Scientist: The target is the sulfur carrier protein ThiS from Bacteroidota: MEILLNNKPDKIEGFKKLTVKELLNLKKYTYKMLIVRVNDKTVKSDDYEKTYIKEGDNVAVIHLMTGG

The starting nanobody is: QVQLVESGGGSVQAGGSLRLSCAASGQTSKLLLLGWFRQAPGKEREGVAALRVYGGITYYADSVKGRFTVSLDNAKNTVYLQMNSLKPEDTALYYCAAAKKIDDDNPLGLNRDYWGQGTQVTVSA

Backbone model:
Amino acid sequence: MEILLNNKPDKIEGFKKLTVKELLNLKKYTYKMLIVRVNDKTVKSDDYEKTYIKEGDNVAVIHLMTGG
Amino acid sequence: QVQLVESGGGSVQAGGSLRLSCAASGQTSKLLLLGWFRQAPGKEREGVAALRVYGGITYYADSVKGRFTVSLDNAKNTVYLQMNSLKPEDTALYYCAAAKKIDDDNPLGLNRDYWGQGTQVTVSA
């Protein structure tokens, strides 16, 4: 499948859809302070396991680097 | 290539418990779905439980829901099947299997890229 990830096309092999949690683990976005949006809707960490990403979705993952 | 080695099979009386292990080795980074299948004598192989590697989503056959639990230890590349409240009809050769693709319509289906050799589970009345 293909998505827009941080404004760049990204091809994800072996999925027709995946959860936000799966995307974060696959991309190794395991930082403590993340903002995640799917199609301009913010996804809270409690919802990572139940929020799906599908073909053509616009996904933003922003690492908040405050304090190092 | 990927190798899957099952262990933990054995004989137990009805109502008992067993825990199966499946150690994965080789190029495991592309595996997306791990699971357990079983085949009783004279029956077709059937999906028992499966787990999505990166998300932890699990799937169970109706016949085992509430009794069996699939889990993954990423540090050891090992998938487990905890089998509780065992019944004689659970007697089968149990196989570990892995896939590089997820079929959301049939997550317990037989379309797997890698198979173990199986471990026998026998449940006596």

With each chain numbered sequentially, where do they meet?

Colleague: At target loop residues E13 to T19, helix residues K21, E22, N25 and L26, and nearby E49 and Y52. All structures and binding outcomes here are predictions, with no measurements behind them.

Scientist: How does R to I at position 52, in CDR2, fare against the starting design?

Colleague: Far worse, by prediction. The binder's R52 forms a salt bridge with target E22 and hydrogen-bonds to the K17 backbone. Isoleucine's side chain can do neither, and the variant has no reliable placement.

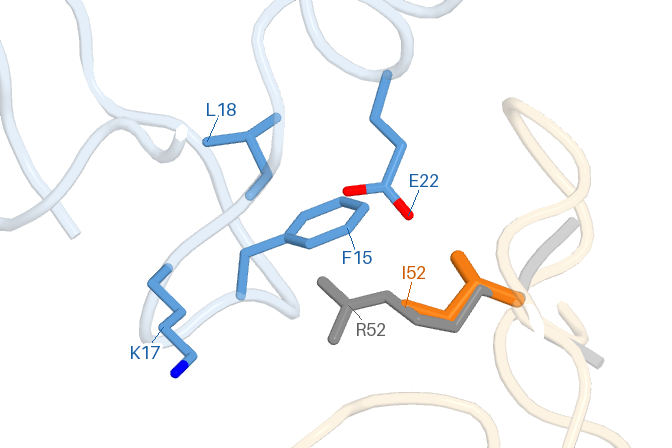
R to I at position 52 near target K17 and E22, with the old side chain gray, the new one orange and target residues blue. Each close-up shows one of several predicted models, with close polar atoms joined by dashes; the text counts only contacts that most of the models share.

Scientist: Would Y to Q at position 54, with G to N at 55, be a gain or a loss?

Colleague: A large predicted loss. The binder's Y54 lies against target E22, N25 and L26, while G55 grazes K21 and E22. The variant's docking is uncertain, and either mutation could be responsible.

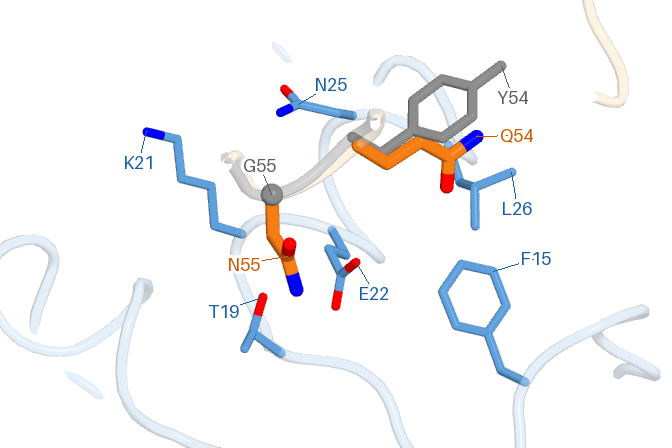
Y to Q at position 54 and G to N at 55, overlaid on the earlier pose near target K21, E22, N25 and L26.

Scientist: Suppose someone swaps K to F at position 101, in CDR3. Is that an upgrade?

Colleague: Yes, a predicted upgrade, and it becomes the best design so far. Both side chains rest against target G14. Glycine leaves its backbone exposed, which a flat ring may cover better than a flexible, charged lysine.

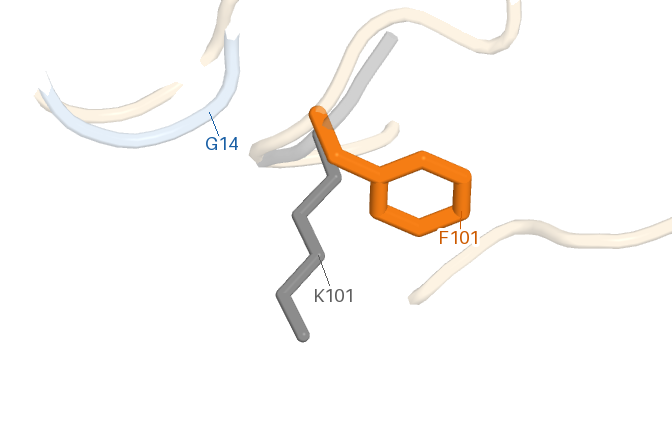
K to F at position 101 beside target G14.

Scientist: Is G to K at position 55 a gain-of-binding variant?

Colleague: No, it is expected to lose binding heavily. The binder's glycine only brushes target K21 and E22, yet lysine leaves no dependable pose. Perhaps there is little room, or the loop needs glycine's flexibility.

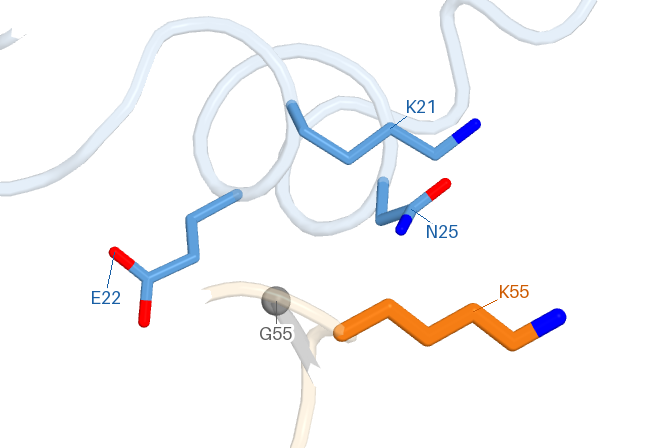
G to K at position 55 near target K21, E22 and N25.

Scientist: How does Y to L at position 54, with I to P at 57, fare?

Colleague: Better in the predictions, so both carry forward. Leucine keeps tyrosine's contacts with target E22, N25 and L26, including the backbone hydrogen bond to N25. Proline, like isoleucine, skims target T19 and Y52, and now E49 too. The binder's R52 also settles against E22, and its G55 backbone hydrogen-bonds to T19. CDR2 seems better seated, though this pair alone cannot apportion the credit.

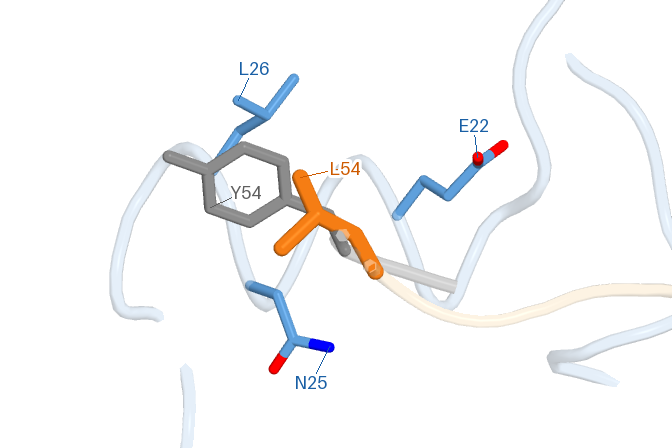
Y to L at position 54 against target E22, N25 and L26.

Scientist: Gain or loss for L to F at position 54, with G to N at 56?

Colleague: A large computed loss. Phenylalanine retains leucine's contacts, and asparagine hydrogen-bonds to target E49, which glycine merely grazes. But the binder's R52 loses its bond to the K17 backbone and its close fit against E22, and G55 loses its bond to T19. Those losses probably outweigh the new bond.

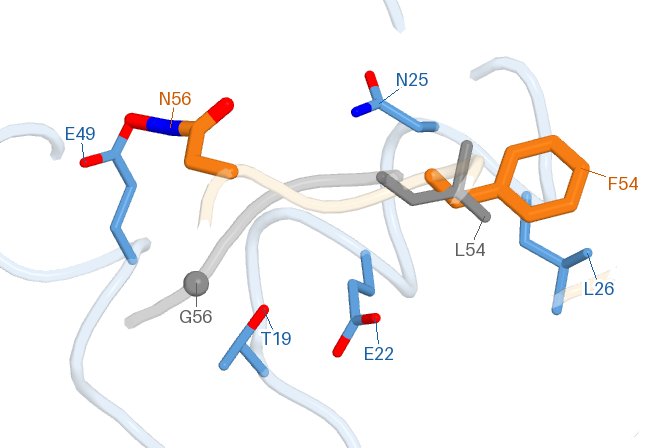
L to F at position 54 and G to N at 56 near target T19, E22, N25, L26 and E49.

Scientist: Would R to E at position 52 be an upgrade?

Colleague: No, a severe predicted downgrade, with no trustworthy pose. Replacing the binder's salt-bridging arginine with a negative charge probably repels target E22.

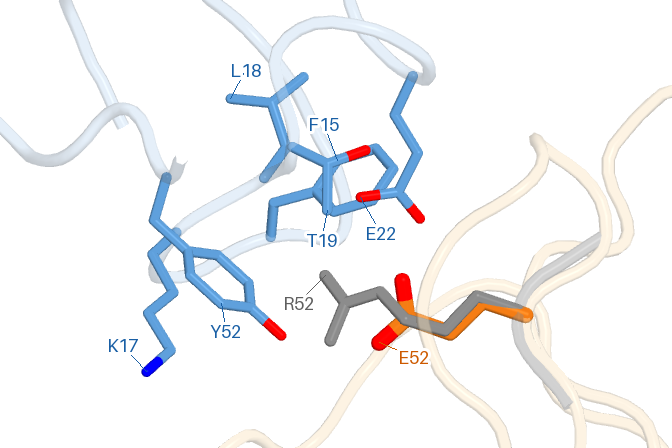
R to E at position 52, overlaid on the earlier pose near target K17 and E22.

Scientist: Does L to G at position 54 gain binding?

Colleague: No, modelled binding falls sharply, and the placement becomes uncertain. Glycine has no side chain to cover target E22, N25 and L26, so this helix face seems to need some nonpolar bulk.

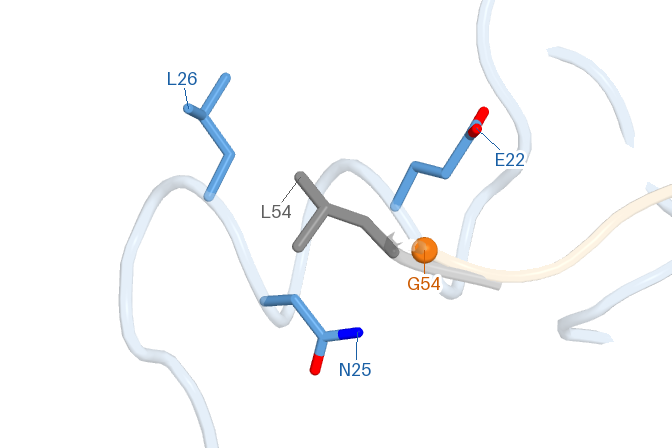
L to G at position 54 facing target E22, N25 and L26.

Scientist: How does I to Y at position 102 compare with the best design so far?

Colleague: It is predicted to fare far worse. The binder's I102 leans on target F15 and makes a backbone-to-backbone hydrogen bond with G14. Tyrosine yields no convincing complex, possibly because its ring is too large for that close approach.

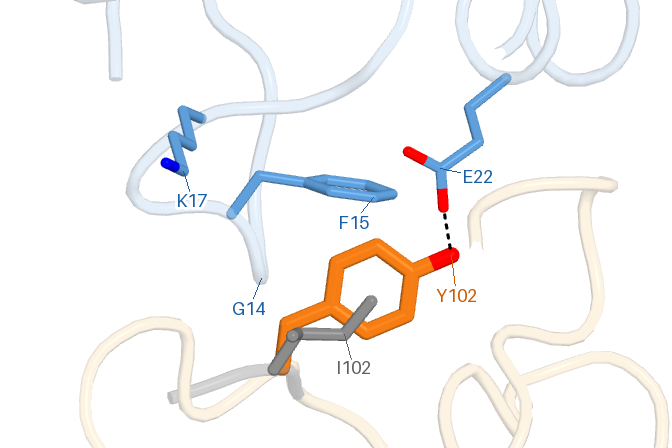
I to Y at position 102 near target G14 and F15.

Scientist: Is D to W at position 104 a gain or a loss?

Colleague: A large expected loss. The binder's aspartate sits against target K17, whereas the tryptophan variant finds no clear binding position. Extra bulk or lost negative charge beside that lysine could explain it.

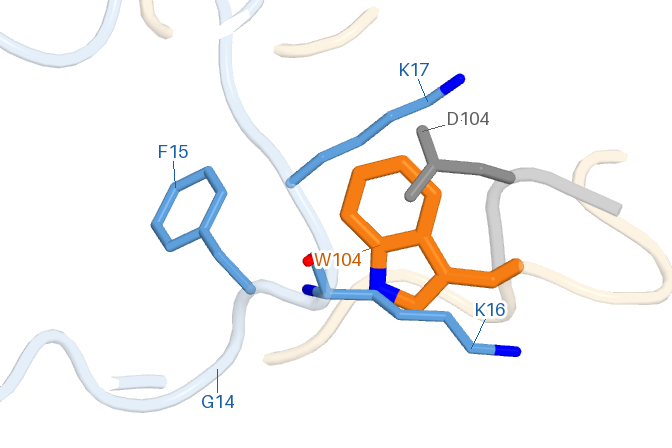
D to W at position 104 near target K16 and K17.

Scientist: Suppose we take L to F at position 32, in CDR1. An upgrade?

Colleague: Yes, a computed upgrade, making this the best design so far. Phenylalanine keeps leucine's contacts with target G14 and F15 and also reaches L26, while the binder's F101 now meets F15. The ring appears to complete a hydrophobic cluster spanning the target's loop and helix.

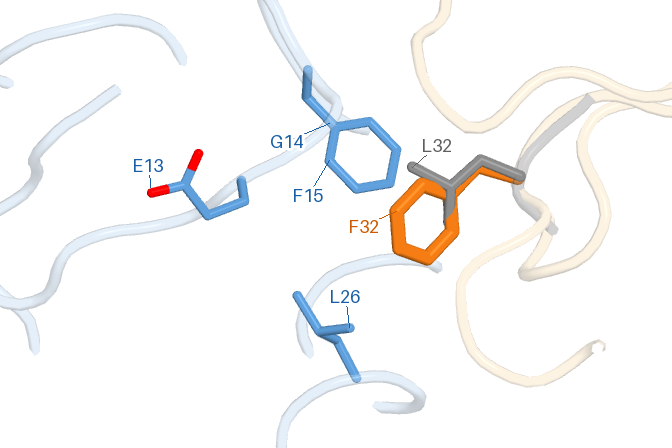
L to F at position 32 among target G14, F15 and L26.

Scientist: Should R to H at position 52, with D to S at 105, count as gaining binding?

Colleague: No, it loses much of its predicted binding. Histidine touches and hydrogen-bonds to target E22, but lacks arginine's salt bridge and bond to the K17 backbone. Serine gives up aspartate's faint contact with target K16, and the binder's G55 loses its bond to T19. The shorter, mostly neutral histidine is the likelier cause, though it is not isolated.

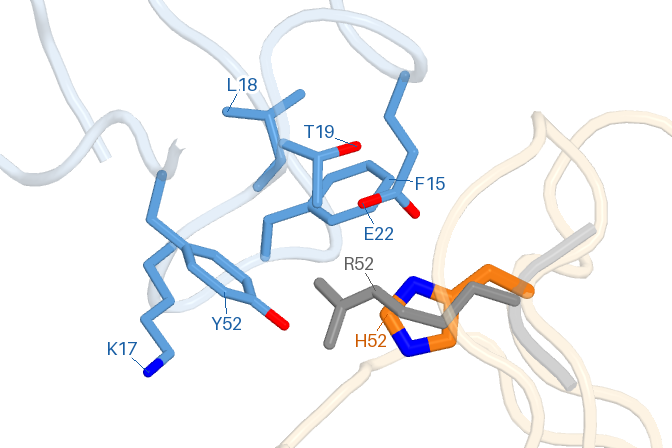
R to H at position 52 near target K17, T19 and E22.

Scientist: How does I to T at position 102 fare?

Colleague: Worse, as modelled. Threonine preserves the backbone bond to target G14 and the contact with F15, but the binder's F101 loses touch with F15. A smaller, more polar residue may loosen the cluster.

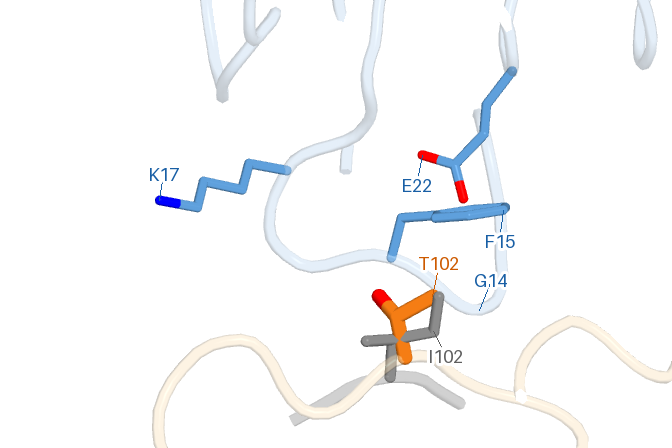
I to T at position 102 beside target G14 and F15.

Scientist: Would K to N at position 100 be a gain or a loss?

Colleague: A predicted loss. Either residue only grazes target G14, but again the binder's F101 parts from F15. The effect may be indirect, through the shape of CDR3.

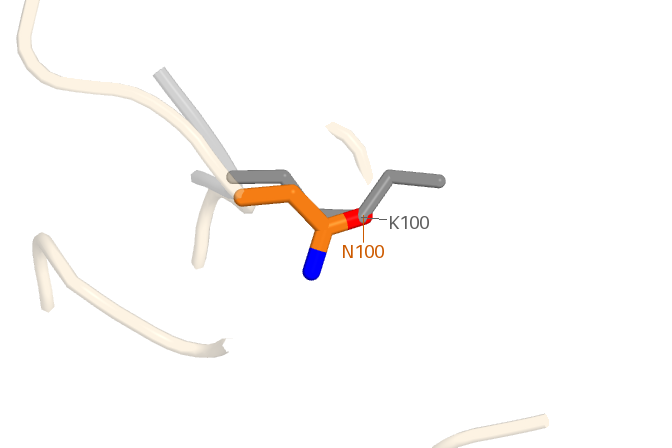
K to N at position 100, with no target residue close enough to draw.

Scientist: Is F to W at position 32, with R to Q at 52, an upgrade?

Colleague: No, a steep computed downgrade, with no settled pose. Tryptophan may crowd target G14, F15 and L26, and neutral glutamine cannot form arginine's salt bridge with E22. Since the other replacements at 52 also fare badly, this says little about tryptophan.

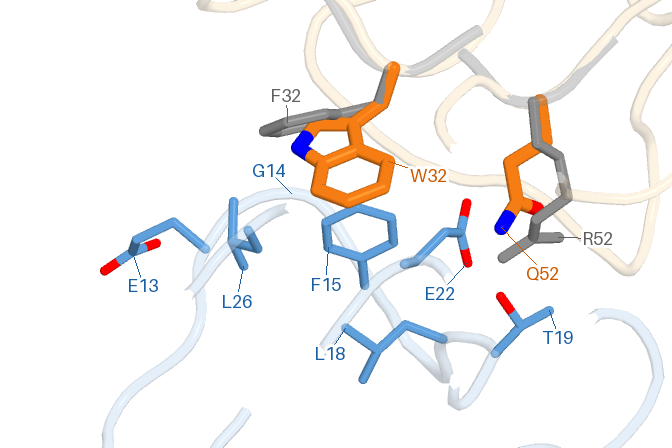
F to W at position 32 and R to Q at 52, overlaid on the earlier pose near target G14, F15, E22 and L26.

Scientist: Does D to P at position 104 gain binding?

Colleague: No, it is expected to lose binding. Both residues lie against target K17, so the contacts don't explain it. As with tryptophan, the missing negative charge may matter.

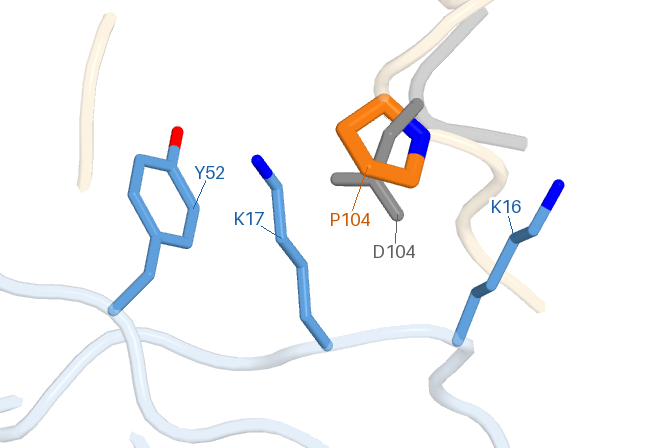
D to P at position 104 near target K16 and K17.

Scientist: How does reverting L to Y at position 54 fare?

Colleague: Worse, by prediction. Tyrosine makes the same contacts with target E22, N25 and L26, but the binder's F32 no longer reaches L26. Leucine's compactness may let both binder residues share that spot, suggesting it contributes to the earlier paired gain.

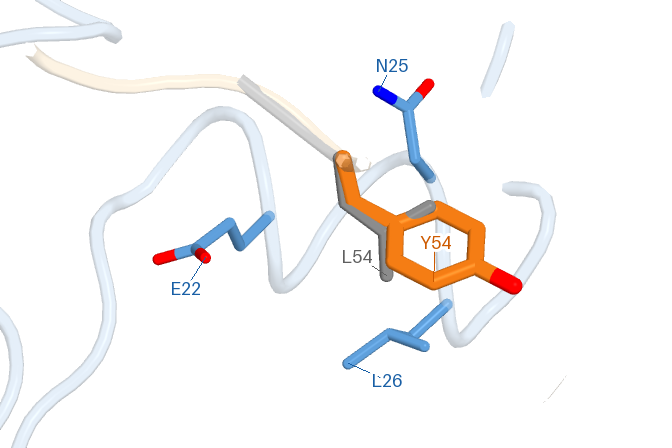
L to Y at position 54 against target E22, N25 and L26.

Scientist: And G to N at position 56 alone, gain or loss?

Colleague: A large modelled loss. Asparagine presses against target E49 and hydrogen-bonds to it, but the binder's G55 loses its bond to T19 and R52 fits less closely against E22. Asparagine probably distorts CDR2, which could also account for its earlier result alongside F54.

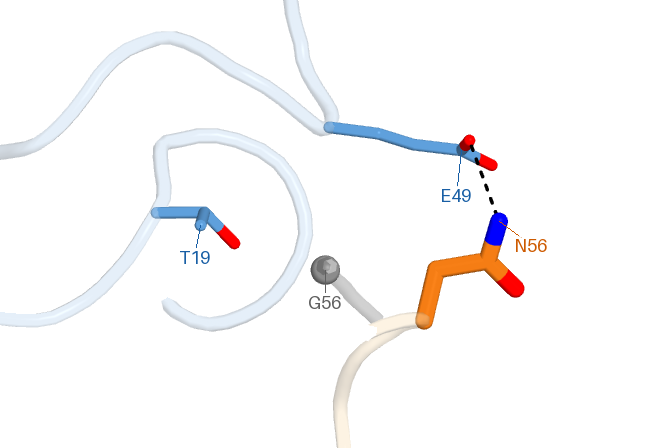
G to N at position 56 near target T19 and E49.

Scientist: Would swapping R to Y at position 52 be an upgrade?

Colleague: No, a major predicted downgrade, without a credible pose. Tyrosine is large and can hydrogen-bond, but lacks the charge that pairs arginine with target E22.

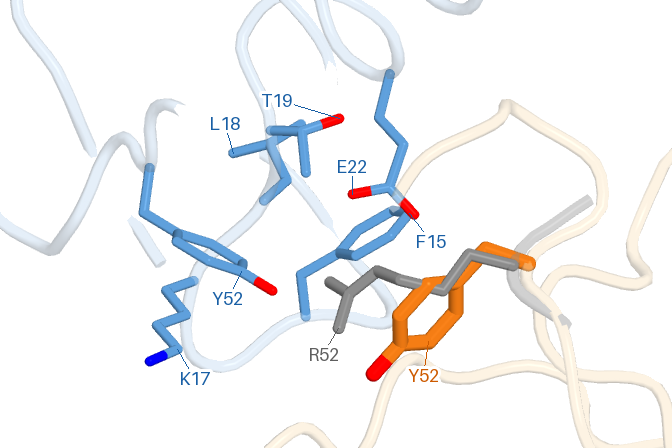
R to Y at position 52, overlaid on the earlier pose near target K17 and E22.

Scientist: Which design is best overall?

Colleague: The one combining L to F at position 32, Y to L at 54, I to P at 57 and K to F at 101. It is predicted to bind far better than the start, with a confidently modelled interface: QVQLVESGGGSVQAGGSLRLSCAASGQTSKLFLLGWFRQAPGKEREGVAALRVLGGPTYYADSVKGRFTVSLDNAKNTVYLQMNSLKPEDTALYYCAAAKFIDDDNPLGLNRDYWGQGTQVTVSA

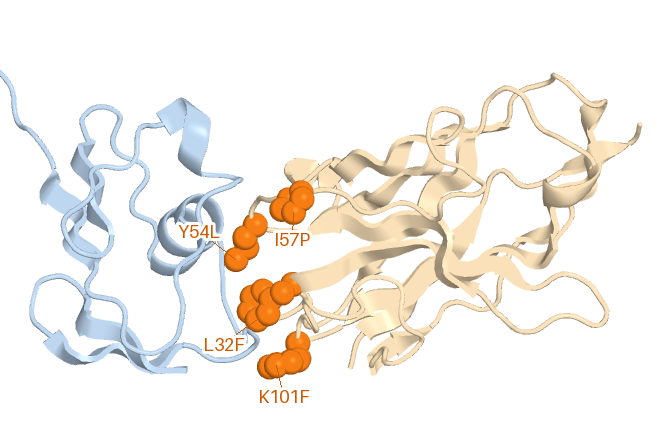
The whole final complex, with the target pale blue, the binder pale orange and mutated side chains as orange spheres.

Scientist: So what does this target want from a binder?

Colleague: The predictions favor arginine at binder position 52, linking target E22 and the K17 backbone. They favor a fitted hydrophobic cluster around target G14, F15 and L26, built from phenylalanines at 32 and 101, leucine at 54 and isoleucine at 102. Backbone hydrogen bonds from binder 54, 55 and 102 hold target N25, T19 and G14. At the edges, binder P57 rests on target Y52, D103 forms a salt bridge with K16, and D104 lies against K17.

They disfavor replacing the binder's R52, K100 or D104, adding side chains at glycines 55 and 56, stripping the side chain from 54, and making 102 bulky or polar. A new hydrogen bond is unlikely to pay if it unseats the contacts around it.